A minibinder series against a Desulfovibrionaceae Hpt domain protein

Target, an Hpt domain protein from Desulfovibrionaceae: MEKEIVDSKFLESMADRRPFMKRMFTVFISQEPKRIQNIRDALTSGDVEKLRHLAHSLKGGAATIGVERVRDCCLQLENACRAGDLHSALALMDHLEEEMRHAYEFMFNYLAEH

Starting minibinder, 78 residues: GFEEVKKVAKDKGISVPEVLFNLILDLLNKASSMTKEEKDKQVKEIKELIERYKKLEPDKSGKYEFLLEVLEKIGKDN

Modelled complex:
Amino acid sequence: MEKEIVDSKFLESMADRRPFMKRMFTVFISQEPKRIQNIRDALTSGDVEKLRHLAHSLKGGAATIGVERVRDCCLQLENACRAGDLHSALALMDHLEEEMRHAYEFMFNYLAEH
Amino acid sequence: GFEEVKKVAKDKGISVPEVLFNLILDLLNKASSMTKEEKDKQVKEIKELIERYKKLEPDKSGKYEFLLEVLEKIGKDN
Repeated sequence: MEKEIVDSKFLESMADRRPFMKRMFTVFISQEPKRIQNIRDALTSGDVEKLRHLAHSLKGGAATIGVERVRDCCLQLENACRAGDLHSALALMDHLEEEMRHAYEFMFNYLAEH
Repeated sequence: GFEEVKKVAKDKGISVPEVLFNLILDLLNKASSMTKEEKDKQVKEIKELIERYKKLEPDKSGKYEFLLEVLEKIGKDN
């Protein structure tokens, strides 16, 4: 079974805390353009240690709010960095950007609905 | 406080860091609806708990950094 964009058990646990959930999504969204650009820039410049650090940070933020697909992409990117496999990192970066778009769309829909 | 976190962890068979993380989320939720006067003390308490979490889980920088960003936004919004 494929993972949901945002974990449904997490969403259910936060059902009576919607203003707080909205705030957490708002914080995550406000980071997205800068964090993704910084990750792409680190990849382009070949700065593997910076890329790994940024992926680790995004992984933690994503895990906090149940954005499991983004978390998994970040973990894979982190592992590619540790292995020195920049070829894999390029493909993973494209996938991460796609999953961030899905997460962003979900969060905007959530903010519009609630 | 932290002594209550340790007791809850023991009683429920859950790790101390996991209980602390959930407490921080609960306190952040509560603080998000407080007035400015009520909030200042709560924000300080939450920050201290996040610093304890950071010491317990130094490898979880993304998590505690995110919690600090949420705390900062809550402090600015009222």

The site lay mostly on the target's helices. Phe20, Met24, Val27, Phe28, Thr64 and Ile65 formed a largely nonpolar surface beside Gly60 and Gly61, bordered by polar residues including Arg17, Arg23, Gln31, His56 and Ser57. The binder met it with helices 2 and 4 and nearby loops. All structures and binding effects here were computed rather than measured, and may be mistaken. Every substitution was made in the binder, on the best design so far.

1. Asn29 to Asp, Asp59 to His and Phe66 to Arg were combined. Asn29 had touched target Arg17 and Phe20, loop residue Asp59 had made a backbone hydrogen bond to target His56, and Phe66, on helix 4, had nestled among target Met24, Val27, Phe28, Gly61, Thr64 and Ile65. In predicted binding, the mutant underperformed the starting design. No reliable pose emerged. Burying a charge in place of Phe66 was a likely cost, though it was not tested alone.

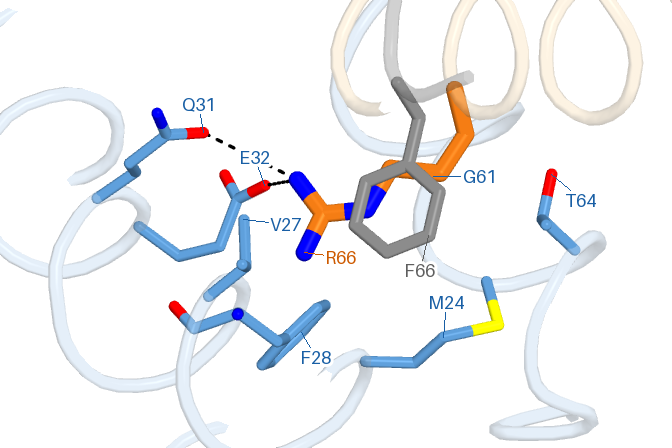
Phe66 to Arg, with the old side chain gray, the new one orange, and target Met24, Val27, Phe28, Gln31, Glu32, Gly61 and Thr64 blue. These views use one predicted model apiece and draw its polar contacts as dashes; the text follows the consensus of the predictions, so the two can differ.

2. Glu65 to Phe and Glu69 to Val changed helix 4, where Glu65 had hydrogen-bonded to target Ser57 and Glu69 had rested against target Gln31. This mutant was predicted to bind less tightly than the starting design. Its placement was uncertain, but nonpolar side chains probably suited these polar partners poorly.

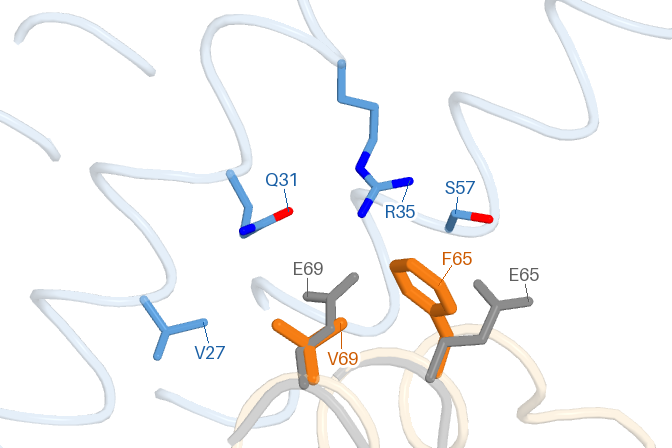
Glu65 to Phe and Glu69 to Val, with target Val27, Gln31, Arg35 and Ser57.

3. Phe21 to Ala removed a helix 2 ring that had lain against target Thr64. The mutant was expected to fall short of the starting design in binding. It could not be placed with confidence. A methyl group presumably could not fill the space the ring had occupied.

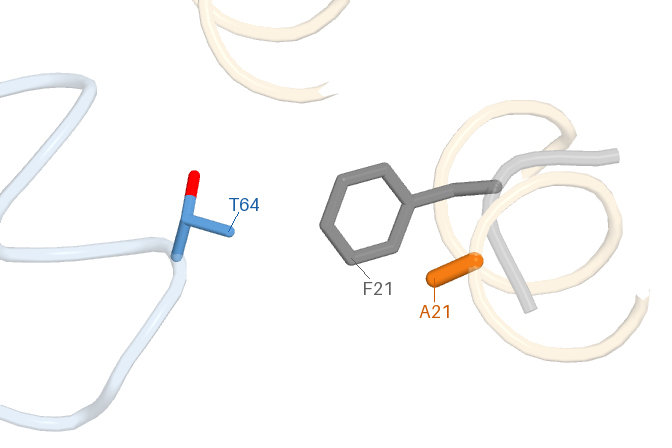
Phe21 to Ala, overlaid on the earlier pose beside target Thr64.

4. Leu28 to Val, Lys63 to Thr and Glu65 to Asp shortened residues that had contacted target Phe20, Gly60 and Ser57, respectively. The prediction was reduced binding. No dependable geometry was obtained. Loss of reach was a plausible cause, but no single substitution could be blamed.

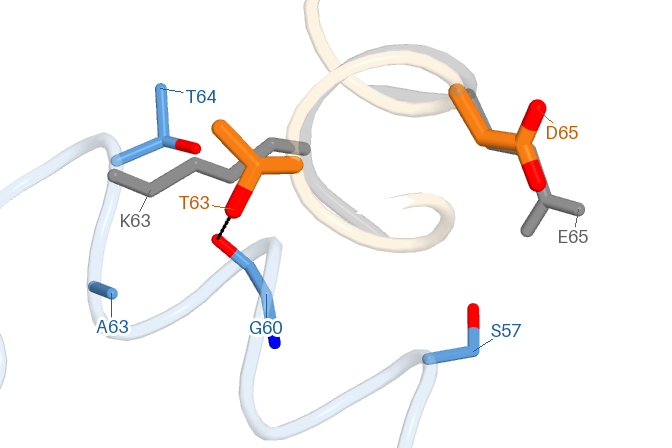
Lys63 to Thr and Glu65 to Asp, with target Ser57, Gly60, Ala63 and Thr64.

5. Leu25 to Met, Phe66 to Thr and Glu69 to Thr altered residues that had met the target at Phe20, the nonpolar center and Gln31, respectively. Following these substitutions, computed binding was reduced. The pose was unresolved. As in the first mutant, losing the Phe66 ring may have mattered, since threonine could cover much less surface.

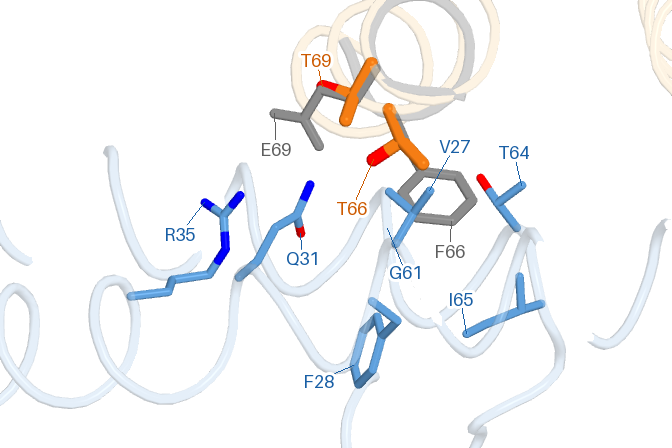
Phe66 to Thr and Glu69 to Thr, overlaid on the earlier pose with target Val27, Phe28, Gln31, Arg35, Gly61, Thr64 and Ile65.

6. Leu25 to Met was paired with Lys63 to Asn, at positions that had touched target Phe20 and Gly60. The predicted effect on binding was unfavorable. No new contacts could be trusted. Methionine's flexibility or asparagine's shorter reach might have loosened the fit.

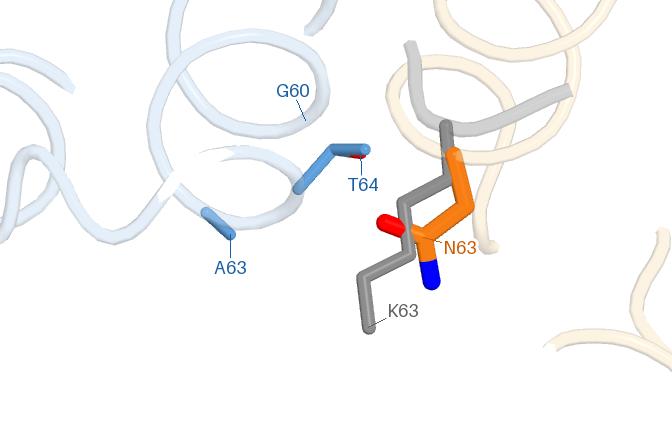
Lys63 to Asn, overlaid on the earlier pose with target Gly60, Ala63 and Thr64.

7. Leu25 to Ser, Gly62 to Thr and Glu69 to Thr came together. Leu25 had contacted target Phe20 and Glu69 target Gln31, while Gly62, on helix 4, had grazed target His56, Ser57, Gly60 and Gly61. The mutant's modelled binding trailed that of the starting design. No convincing pose was found. Threonine may have crowded the close approach at position 62, although either other change could have contributed.

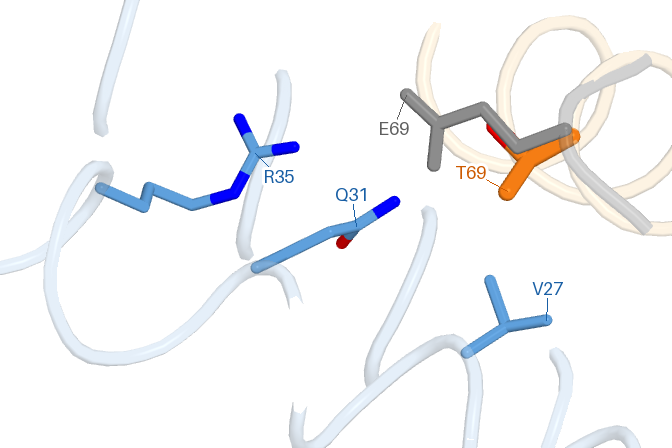
Glu69 to Thr, overlaid on the earlier pose with target Val27, Gln31 and Arg35.

8. Asn29 to Val and Val70 to Asp changed both helices. Asn29 had lain against target Arg17 and Phe20, and Val70 against target Val27. The mutant was predicted to bind less tightly than the starting design. Its arrangement remained uncertain, but a carboxylate facing nonpolar Val27 was a likely liability.

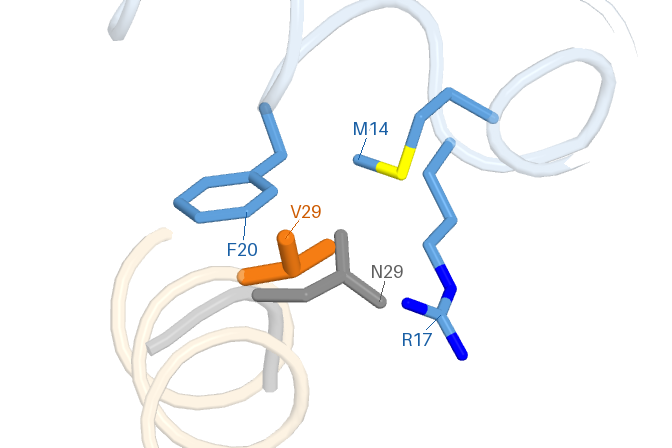
Asn29 to Val, overlaid on the earlier pose with target Met14, Arg17 and Phe20.

9. Leu25 to Glu, alone, replaced a helix 2 contact with target Phe20. The mutant was expected to roughly equal the starting design in binding, and was not kept. Glu25 still touched Phe20 and formed a salt bridge with target Arg17. Binder Ser32 also reached target Pro19, and binder Val70 reached target Met24. The cost of stripping water from the carboxylate may have offset these gains.

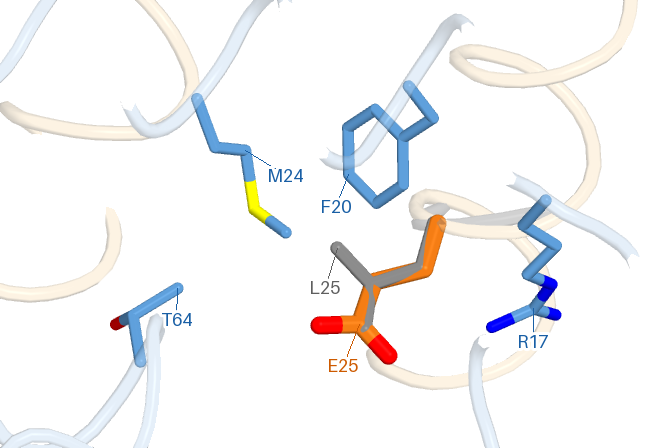
Leu25 to Glu, with target Arg17, Phe20, Met24 and Thr64.

10. Asp26 to Tyr, Leu28 to Val and Ser61 to Tyr were combined. On helix 2, Asp26 had formed a salt bridge with target Arg17 and Leu28 had touched target Phe20. On helix 4, Ser61 had brushed target His56 and Ser57. The calculation pointed to reduced binding. Without a credible pose, the lost charge, shortened side chain and added bulk all remained possible causes.

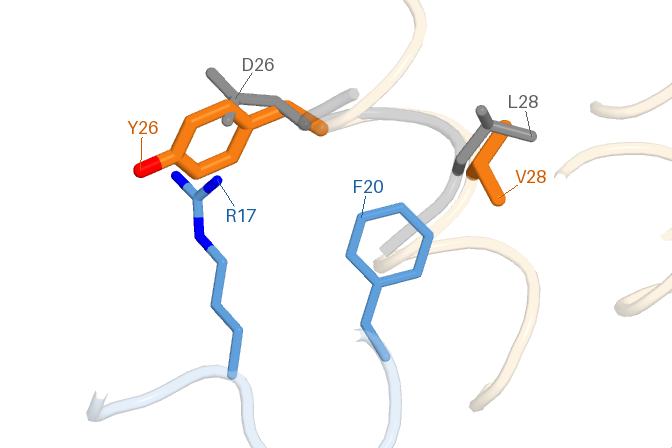
Asp26 to Tyr and Leu28 to Val, overlaid on the earlier pose with target Arg17 and Phe20.

11. Lys73 to Tyr changed a helix 4 residue that had leaned on target Val27. Following this substitution, predicted binding was enhanced, and the mutant became the best design so far. Tyr73 lay against target Arg23, Thr26 and Val27. Binder Val70 gained contact with target Met24, while binder Ile74 lost target Arg23. The ring's broader surface may have helped, as may removing a positive charge near Arg23.

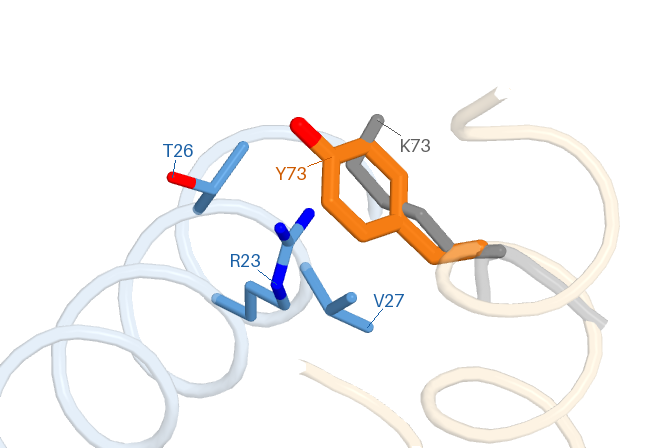
Lys73 to Tyr, with target Arg23, Thr26 and Val27.

12. Leu25 to Glu was made in the Tyr73 design, where Leu25 had only skimmed target Phe20. The predicted effect on binding was essentially null, and leucine stayed. Glu25 rested against target Phe20 and Arg17 and formed a salt bridge with the latter, which apparently did little more than repay the cost of partly burying a charge.

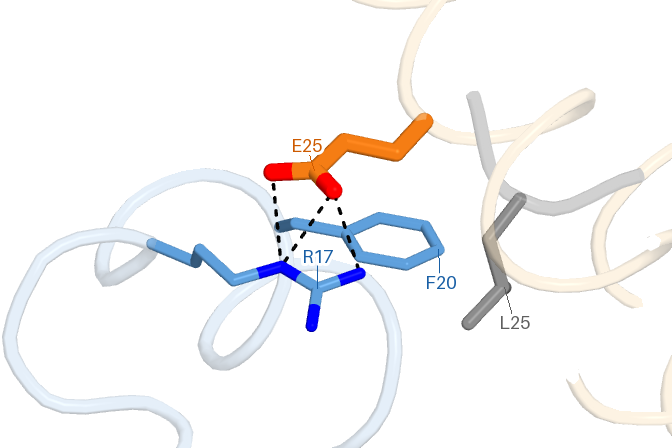
Leu25 to Glu, with the earlier binder overlaid on the new pose beside target Arg17 and Phe20.

13. Ser32 to Glu and Asp77 to Tyr changed two partners of target Arg23. Ser32, on helix 2, had touched it and made a backbone hydrogen bond, while loop residue Asp77 had supplied a salt bridge. In predicted binding, the mutant outperformed the best design so far and replaced it. Glu32 took over the salt bridge and touched target Pro19, and binder Ile74 regained Arg23. Tyr77 scarcely reached that arginine, suggesting a larger role for Glu32, though neither substitution was isolated.

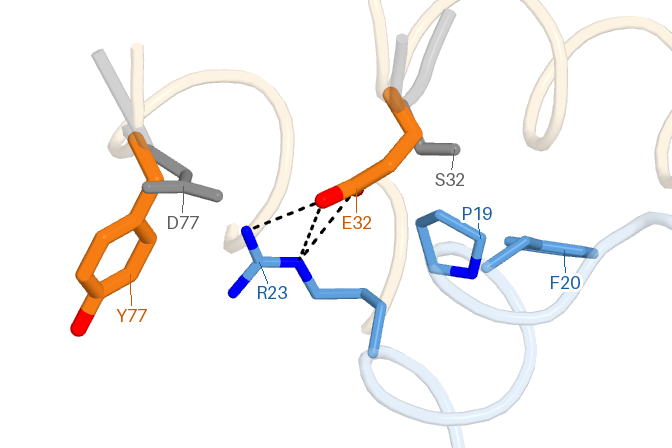
Ser32 to Glu and Asp77 to Tyr, with target Pro19, Phe20 and Arg23.

14. Leu25 to Glu was made in this new background, where Leu25 had contacted target Phe20. The mutant was predicted to bind less tightly than the best design so far, and was set aside. Glu25 again touched Phe20 and paired with target Arg17, and binder Phe21 gained target Met14, Phe20 and Met24. However, binder Asp26 lost its salt bridge to Arg17, and binder Asn29 lost Arg17 and Phe20. Glu25 seemingly displaced existing partners of the arginine.

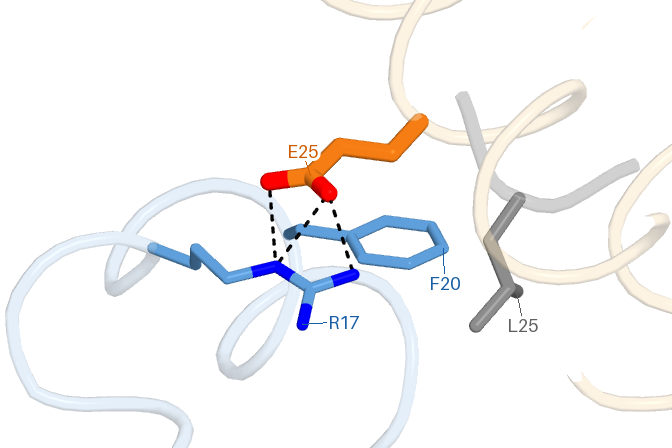
Leu25 to Glu beside target Arg17 and Phe20, with the earlier binder overlaid on the new pose.

15. Asp26 to Glu, Val70 to Lys and Ile74 to Leu were combined. Asp26 had paired with target Arg17, Val70 had touched target Met24 and Val27, and Ile74 had touched target Arg23. The mutant was expected to fall far short of the best design so far in binding. No reliable pose resulted. As in the eighth mutant, a charge at position 70 was a plausible but unproven cause.

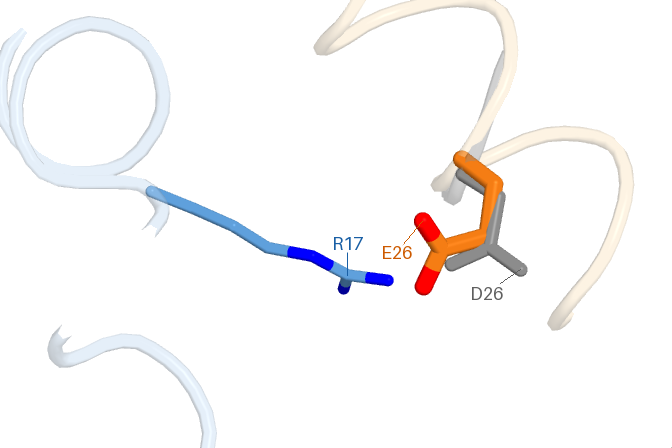
Asp26 to Glu, overlaid on the earlier pose with target Arg17.

16. Leu25 to Glu, Tyr73 to Ser and Tyr77 to Asp were combined. Leu25 had touched target Phe20, Tyr73 had met target Val27 and hydrogen-bonded to target Ser30 and Gln31, and Tyr77 had grazed target Arg23. The prediction was greatly enhanced binding, and all three substitutions were kept. Ser73 made hydrogen bonds to Arg23, including a backbone bond, and Asp77 restored its salt bridge there. Glu25 touched Phe20 and paired with target Arg17, binder Asp26 and Asn29 again lost their contacts, and binder Phe21 gained target Phe10, Met14 and Phe20. Because Glu25 alone had been unfavorable in this background, the changes around Arg23 probably mattered, by themselves or in concert with it.

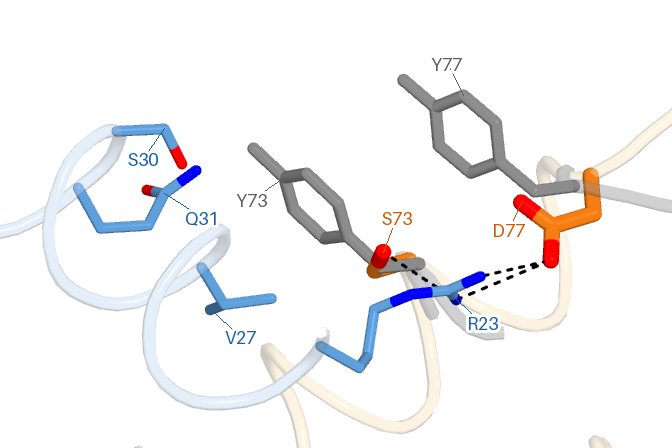
Tyr73 to Ser and Tyr77 to Asp, with target Arg23, Val27, Ser30 and Gln31.

This last mutant ranked best overall, with a confidently modelled interface and far better predicted binding than the start. Its net substitutions were Leu25 to Glu, Ser32 to Glu and Lys73 to Ser.

Final minibinder: GFEEVKKVAKDKGISVPEVLFNLIEDLLNKAESMTKEEKDKQVKEIKELIERYKKLEPDKSGKYEFLLEVLESIGKDN

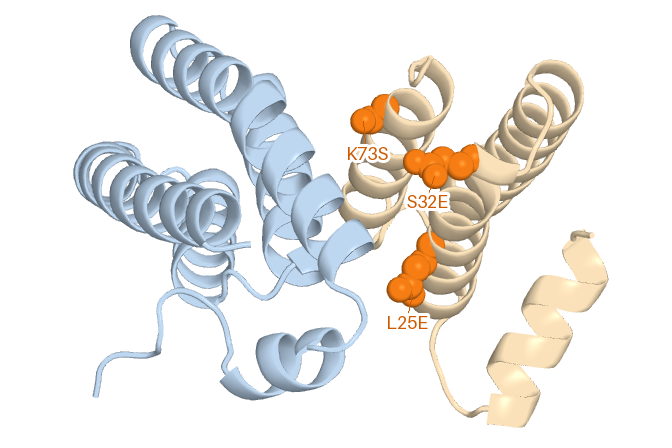
The final complex, with the target pale blue, the binder pale orange and the side chains that differ from the start as orange spheres.

The predictions favored a binder with aromatic rings over the target's nonpolar center: Phe21 against target Phe10, Met14, Phe20, Met24 and Thr64, and Phe66 against target Met24, Phe28, Gly61, Thor64 and Ile65. Nonpolar binder Leu28 and Val70 flanked them, covering target Phe20 and Val27. At the rim, long polar side chains were retained, with binder Lys63 meeting target Gly60, Glu65 meeting target Ser57, and Glu69 meeting target Gln31 and Arg35.

Target Arg17 and Arg23 each had an acidic partner in the favored designs. Binder Ser73 and Asp77 served Arg23 in the best combination, where Glu32 was retained without a clear contact. Binder Glu25 served Arg17, but never improved predicted binding alone. The predictions disfavored trimming binder Phe21 to alanine and, on the less direct evidence of combined substitutions, replacing Phe66, charging position 70, enlarging positions 61 or 62, and giving the rim positions shorter or nonpolar side chains.